Mutations in a nanobody designed against a Bacteroidota pyrophosphokinase

The target was 2-amino-4-hydroxy-6-hydroxymethyldihydropteridine pyrophosphokinase from unclassified Bacteroidota.

Target sequence: MPKKNQVFLLLGSNVHPRSGFIRKSFELIEQRLGKVLSASGLYESQPWGFEADTFFLNQVIQVQTGYSAIEVHELTRHIEMELGRAKAVGEGYSSRNIDIDLLYFNDEVVNFHDLVIPHPRLHLRKFTLMPLVEMASGFIHPVFKVNQLELLNQCEDQGKVWHYQMEQA

Starting nanobody, numbered sequentially like the target: QVQLVESGGGLVQPGRSLRLSCAASGYTVSGFTTAWYRQAPGKQRELVASIYIDGSTKYADSVKGRFTISRDNGKNTVYLQMNSLKPEDTAVYYCNVWPLDYWGQGTQVTVSS

The predicted pose of the binder on its target:
């Protein structure tokens, strides 16, 4: 088989139905980008100062793709736009229905105008690091040269992050 | 392409054991979260147990200490070992992969004298 690129993406939503938007983005990624090889559990977090109804759900997925980093960036932006504009007639856009962030692309370091890989803030965010530790704790950050567990241990983010249990089906 | 097939249900007496199987195809179980749910007649489907990529597990309070979820990567199968069965465990049991909407037909477990 030709070599394919390994990509870690962070999916996130705080717009009801949150798990539904994550599911839809997962399906579109698999259709358009490549096979999802693994997916963490769902993690819930509350941004400080927000009511409970604004809690985020996040999931990290690992995708195998033949696309370049720039192509992945473009494809994920198109998926965000497609899903984030599903509001009814006449409604403006006040928040995105889904966020898709590119965390890692192989072990590459990319610093292009609007594309920075590894994601410049992933090491500062427990809602990103906790799912990465679940699924890829030994993966080495190509700039910091430490694994995801070490990044989480060093992380000063005081936000609360917990496993989300999908109680309903 | 993704398919989940539950098996192992049956009619058993209280206090006995059953092992349910969730055979997966179209994906590798070790890369995803798998959960068992159950639905008794007239009730909502409820989460029973889940197993995460790192092998950690969570259980509903009603089954903790009696049920064990496990994974056999070689067989691409997730199991639910159900010990000390009670009549209130009677339900159709389903497995599911989070957050996707892939469900099997379920397997009936009936616990009665």
């Amino acid at each position: 088989m030709p070599k394919k690129n390994q990509v870690f993406l962070l999916l996130g939503s705080n717009v009801h139905p949150r798990s539904g938007f994550i599911r839809k983005s997962f399906e579109l990624i698999e259709q358009r980008l490549g096979k999802v090889l693994s997916a963490s559990g769902l993690y819930e977090s509350q941004p400080w100062g927000f009511e409970a109804d604004t809690f985020f759900l996040n999931q990290v997925i690992q995708v195998q793709t033949g696309y370049s980093a720039i192509e992945v960036h473009e494809l994920t932006r198109h998926i965000e736009m497609e899903l984030g504009r599903a509001k009814a007639v006449g409604e403006g856009y006040s928040s995105r229905n889904i966020d898709i962030d590119l965390l890692y692309f192989n072990d590459e370091v990319v610093n292009f105008h609007d594309l920075v890989i590894p994601h410049p803030r992933l090491h500062l965010r427990k809602f990103t690091l906790m799912p990465l530790v679940e699924m890829a704790s030994g993966f080495i950050h190509p700039v910091f040269k430490v694994n995801q567990l070490e990044l989480l241990n060093q992380c000063e983010d005081q936000g609360k992050v917990w496993h989300y249990q999908m109680e309903q089906a | 392409q993704v398919q989940l097939v539950e098996s192992g249900g049956g009619l058993v007496q209280p206090g006995r054991s059953l092992r349910l199987s969730c055979a997966a195809s179209g994906y590798t179980v070790s890369g995803f979260t798998t959960a068992w749910y159950r639905q008794a007649p007239g009730k909502q489907r409820e989460l029973v147990a889940s197993i995460y990529i790192d092998g950690s597990t969570k259980y509903a309070d009603s089954v903790k200490g009696r049920f064990t979820i496990s994974r056999d990567n070689g067989k691409n199968t997730v199991y639910l070992q159900m010990n000390s069965l009670k009549p209130e465990d009677t339900a159709v049991y389903y497995c599911n992969v989070w957050p996707l909407d892939y469900w099997g037909q379920g397997t009936q477990v009936t616990v009665s004298s």

All structures and effects on binding described here were computed, not measured.

The first mutant combined T33S in the nanobody's CDR1 with P99M in CDR3. Thr33 had grazed target Ala39, Ser40, Gly41 and Glu134, while Pro99 rested against target Gln59. The pair was predicted to be severely damaging. No reliable binding geometry emerged; removing proline may have loosened CDR3, but the two effects could not be separated.

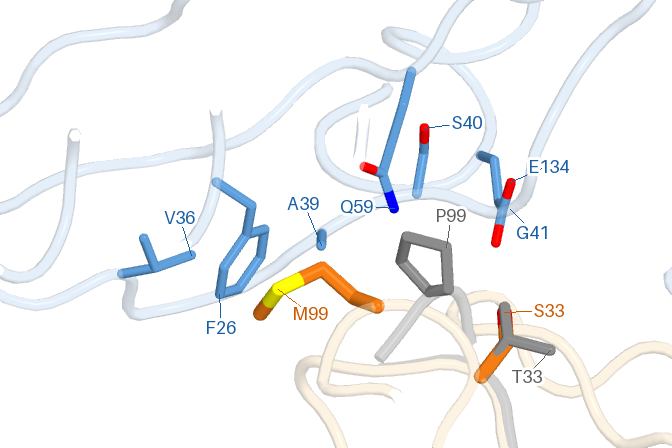
T33S and P99M overlaid on the parent pose near target Gln59 and Glu134, with old side chains gray, new ones orange and target residues blue. Throughout, dashed lines are the polar contacts of just the one model drawn; the discussion ignores those that don't recur across predictions.

T33I replaced the same lightly engaged threonine with a larger, nonpolar residue. The prediction was that this would be damaging. Ile33 reached target Met166, but nanobody Tyr52 lost its packing against target Gly41 and Glu134, and framework Leu47 left target Gln165. Despite some new contacts elsewhere, the extra bulk may have disturbed the surrounding fit.

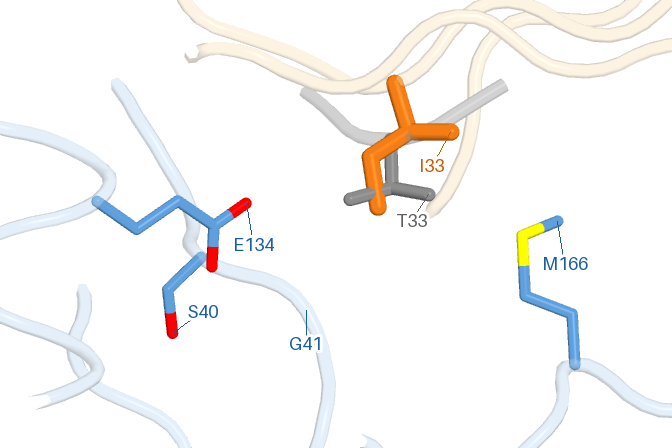
T33I with target Ser40, Gly41, Glu134 and Met166.

S50L and P99G were introduced together, replacing a CDR2 serine that brushed target Gln165 and the proline beside target Gln59. This mutant was predicted to be severely damaging and could not be placed dependably on the target. Crowding by leucine or the flexibility of glycine could each have been responsible.

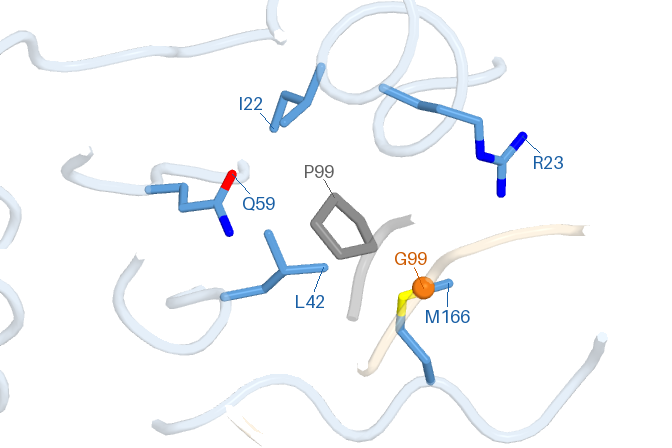
P99G overlaid on the parent pose near target Arg23, Leu42 and Gln59.

F32V shortened a CDR1 side chain that lay along the target strand from Val36 to Ala39. Severe damage to binding was predicted, and the model gave no trustworthy complex. Valine was probably too small to cover the surface spanned by the phenyl ring.

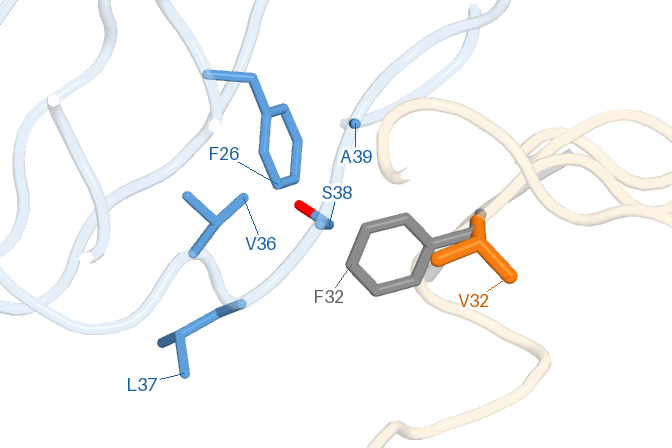
F32V overlaid on the parent pose beside target Phe26 and Val36 to Ala39.

G31N added a side chain to a CDR1 position that had formed a main-chain hydrogen bond with target Ala39. It was predicted to be advantageous, and the mutant became the parent sequence. Asn31 kept that bond, hydrogen-bonded to the backbone of target Leu37, and met target Ser38 through packing and a backbone hydrogen bond. Its amide seemed well suited to the exposed polar groups of this strand.

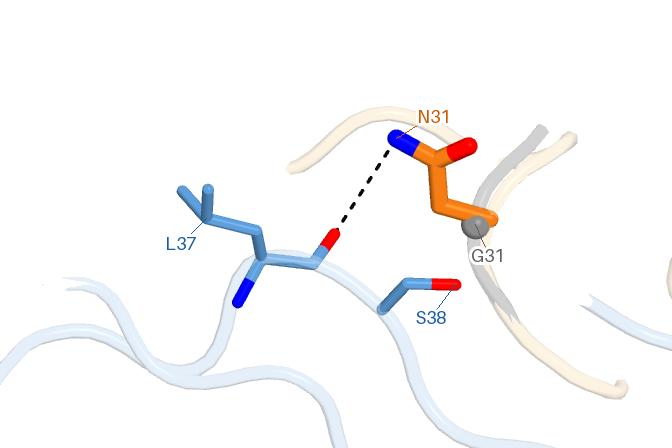
G31N with target Leu37 and Ser38.

I53P and D54N altered adjacent CDR2 residues. Ile53 had packed against target Glu134 and Met135 and made a backbone hydrogen bond to Glu134, which Asp54 also touched. Together they were predicted to be advantageous, and both entered the parent sequence. The new residues kept the packing, although position 53 lost its hydrogen bond, as did Asn31 with target Ser38. In CDR3, Trp98 and Pro99 gained contact with target Gly41 and Ala39, respectively. Proline may have stiffened the loop, and asparagine may have relieved repulsion from the glutamate, but neither was tested alone.

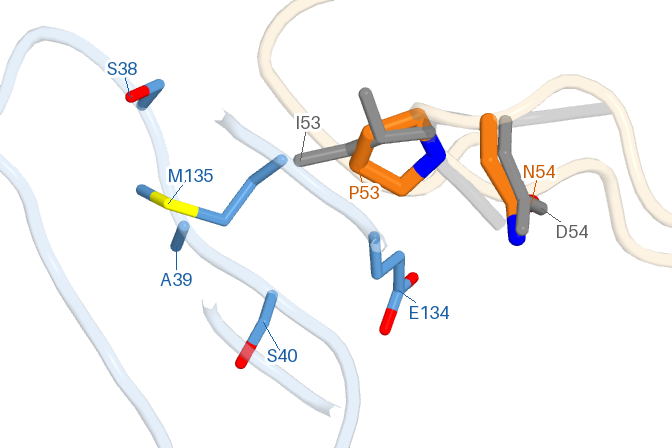
I53P and D54N with target Ser38 to Ser40, Glu134 and Met135.

N31D exchanged the amide that bonded to the target's Leu37 backbone and lay against Ser38 for a carboxylate. The change was predicted to be highly damaging, leaving no credible bound arrangement. Aspartate has nearly the same shape as asparagine, but it is charged and its side chain cannot donate a hydrogen bond, which would suit a backbone carbonyl poorly.

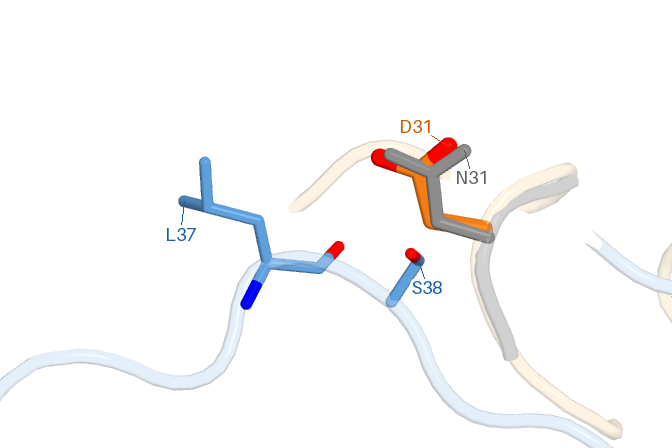
N31D overlaid on the parent pose beside target Leu37 and Ser38.

In W98K, lysine replaced the CDR3 tryptophan that contacted target Gly41, Leu42, Gln59 and Met166. A severely damaging effect was predicted. The binding mode became uncertain, plausibly because a slender, charged chain could not replace a broad ring on this partly hydrophobic surface.

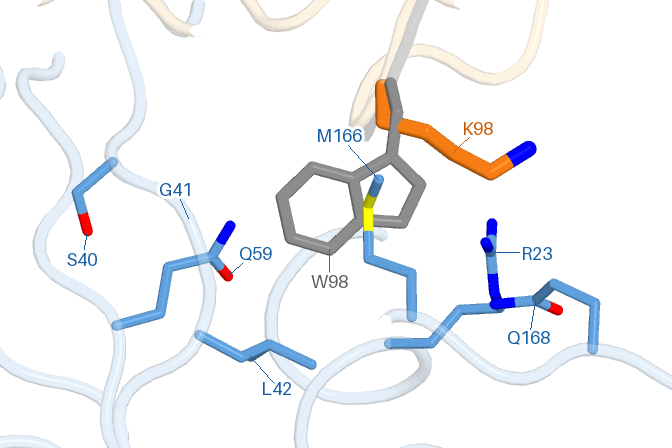
W98K overlaid on the parent pose near target Gly41, Leu42, Gln59 and Met166.

L100Y changed the CDR3 leucine that leaned on Phe26 in a target helix. This mutation was predicted to be advantageous and was added to the parent sequence. Tyr100 retained Phe26 and extended to target Glu30, where it packed and formed a hydrogen bond. An aromatic ring tipped with a hydroxyl probably suited these neighboring nonpolar and acidic residues. Elsewhere, framework Tyr37 engaged target Ala169 and the Met166 backbone, while nanobody Asp101 gave up a salt bridge with target Arg23.

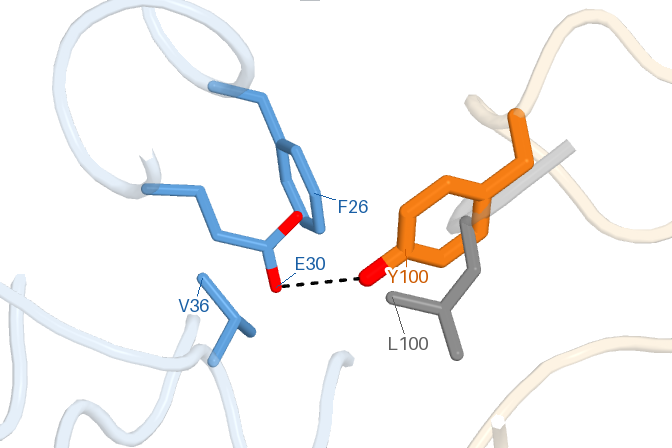
L100Y with target Phe26, Glu30 and Val36.

N54L placed a hydrophobic residue where asparagine packed against target Glu134 and shared a main-chain hydrogen bond with it. It was predicted to be strongly damaging. Leu54 preserved both interactions, so the contacts did not explain the result. A small polar residue may better suit the loop's shape or the adjacent charge.

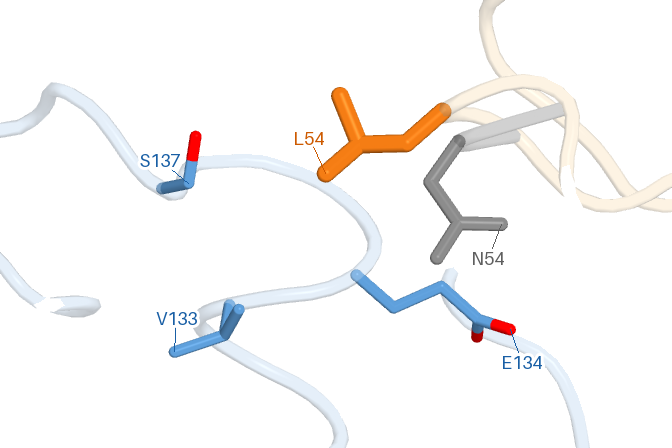
N54L with target Val133, Glu134 and Ser137.

P99L substituted the CDR3 proline, which by then sat against target Arg23 and Phe26. The predicted effect was severely damaging. Leu99 touched target Phe26 and Gln59 but no longer Arg23, and neighboring Trp98 made new contacts with target Ile22 and Arg23. This rearrangement suggested that proline helped to set the loop's shape, consistent with the earlier mutants carrying methionine or glycine here.

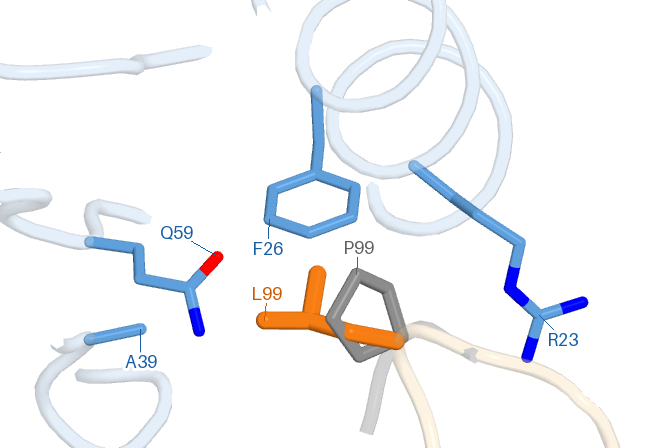
P99L with target Arg23, Phe26, Ala39 and Gln59.

P53V and N54W replaced the CDR2 pair lying against target Glu134, of which the proline also reached target Met135. The combination was predicted to be highly damaging, and no convincing complex was obtained. Loss of the proline's constraint, the bulk of tryptophan, or both may have disrupted the loop.

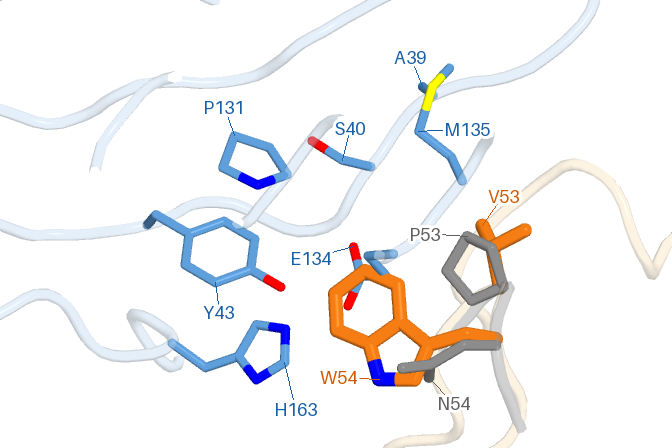
P53V and N54W overlaid on the parent pose near target Glu134, Met135 and His163.

S56P affected a CDR2 serine that only skimmed target His163. Modelling predicted it to be damaging. Pro56 made no persistent contact with the target, although nanobody Lys58 now touched His163. So small a change in contacts explained little, and proline may instead have strained the backbone here.

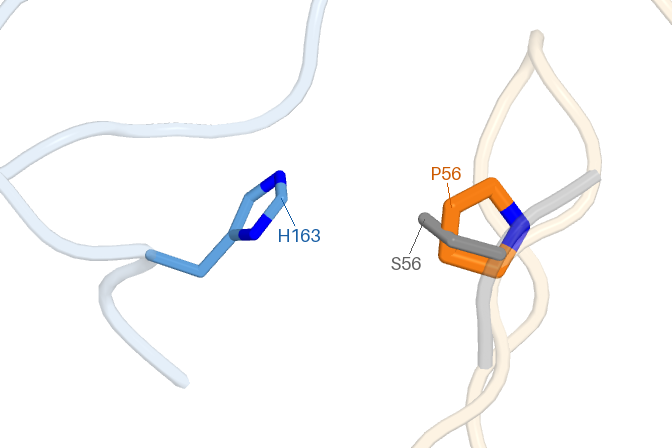
S56P with target His163.

D101W put a large aromatic residue in place of a CDR3 aspartate that was now only marginally in contact with target Arg23. It was predicted to be tolerated, with essentially no change, and the parent sequence was retained. Trp101 packed against Arg23 and the target's tail from Met166 to Ala169. However, nanobody Trp98 lost target Ser19 and Arg23, and Tyr37 lost target Ala169, so the gains may simply have been offset.

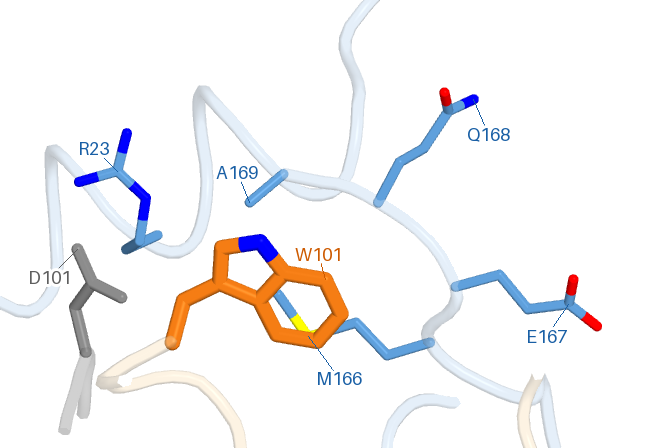
D101W with target Arg23 and Met166 to Ala169.

F32L and Y52I made two aromatic residues aliphatic. Phe32 had covered target Phe26 and Val36 to Ala39; Tyr52, in CDR2, had packed against target Gly41, Glu134 and His163 and hydrogen-bonded to Gln165. This double mutation was predicted to be severely damaging. Leu32 reached only Ser38 and Ala39, while Ile52 kept the packing but lacked the hydrogen bond. Nanobody Tyr37 also lost its hold on the target's tail. Both the reduced coverage and the missing hydroxyl may have contributed.

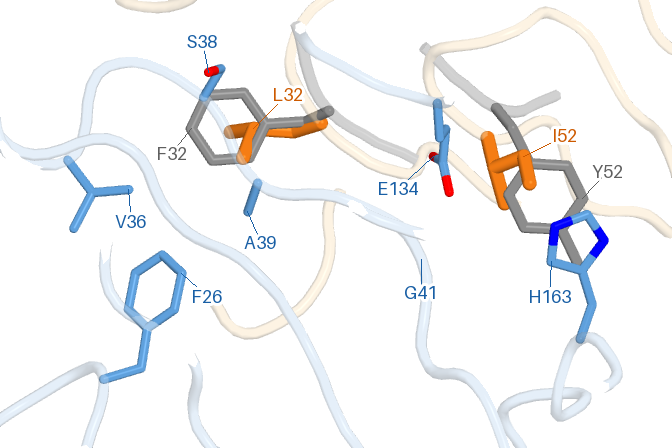
F32L and Y52I with target Phe26, Ser38, Ala39, Glu134 and His163.

Y52R and W98I replaced the same tyrosine along with the tryptophan, which in this parent sequence contacted target Ser19, Arg23, Leu42 and Met166. The prediction was again severely damaging, with no well-defined bound position. Losing two large rings probably removed important packing, although their separate contributions were unresolved.

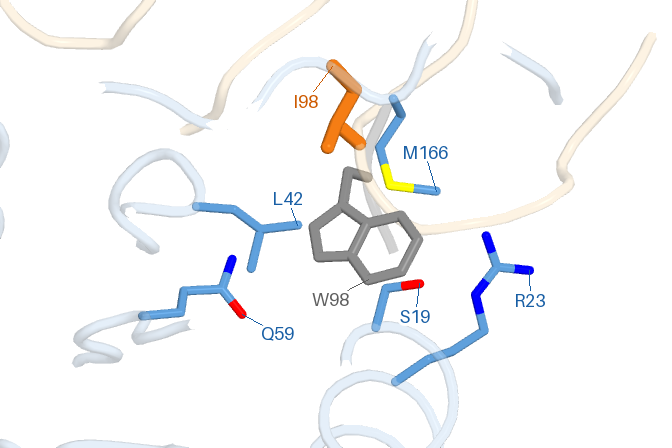
W98I overlaid on the parent pose near target Ser19, Arg23, Leu42 and Met166.

N54W was tested alone, replacing the asparagine that lay against target Glu134 and bonded to its backbone. Even with Pro53 intact, it was predicted to be highly damaging and yielded no dependable complex. Together with N54L, this suggested that the position was unsuited to larger hydrophobic residues.

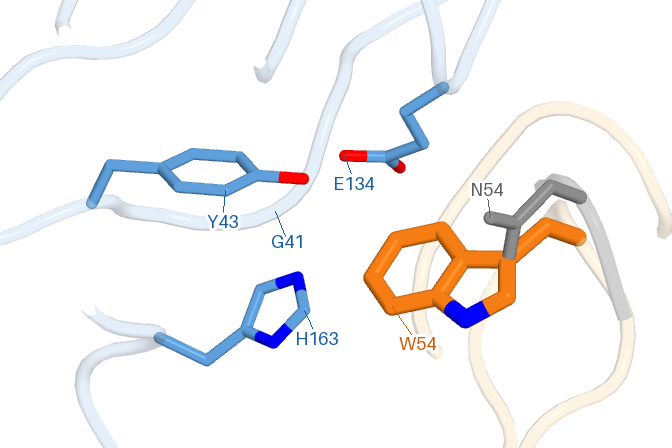
N54W with target Gly41, Tyr43, Glu134 and His163.

The best design carried G31N, I53P, D54N and L100Y. It was predicted to bind far better than the starting nanobody, and its interface was modelled with confidence.

Final sequence: QVQLVESGGGLVQPGRSLRLSCAASGYTVSNFTTAWYRQAPGKQRELVASIYPNGSTKYADSVKGRFTISRDNGKNTVYLQMNSLKPEDTAVYYCNVWPYDYWGQGTQVTVSS

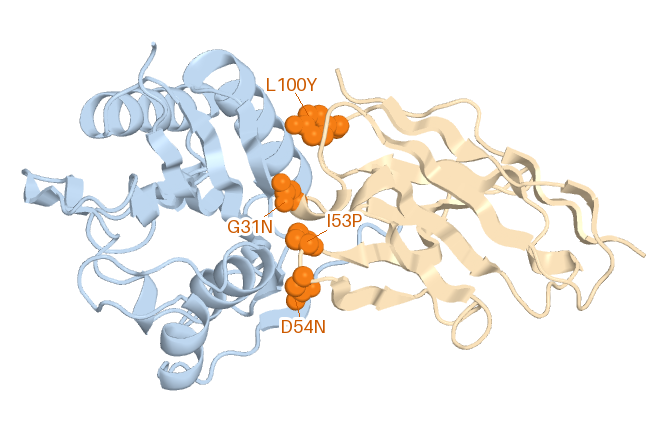
The final complex, with the target pale blue, the nanobody pale orange and the side chains that differ from the start as orange spheres.

Overall, the predictions favored a binder that combined aromatic packing with well-placed neutral polar groups. The target strand from Val36 to Ala39 was best served by a hydrogen-bonding amide at nanobody position 31 and phenylalanine at 32. Around target Glu134 and Met135, the preferred pair was Pro53 with a small, polar Asn54, while Tyr52 bridged to target His163 and Gln165. In CDR3, Trp98 covered target Ser19, Arg23, Leu42 and Met166, Pro99 appeared to hold the loop against Arg23 and Phe26, and Tyr100 matched Phe26 and Glu30. Nanobody Tyr37, Leu47, Lys58 and Trp103 contacted the target's tail but were never varied.

The predictions argued against a negative charge at nanobody position 31, a smaller side chain at 32, isoleucine at 33, larger hydrophobic residues at 54, proline at 56, and replacing Trp98 or Pro99. Changes to Tyr52 were unfavorable too, though tested only alongside other mutations. Position 101 accepted tryptophan without predicted benefit, suggesting that added contact helps little when it displaces existing packing.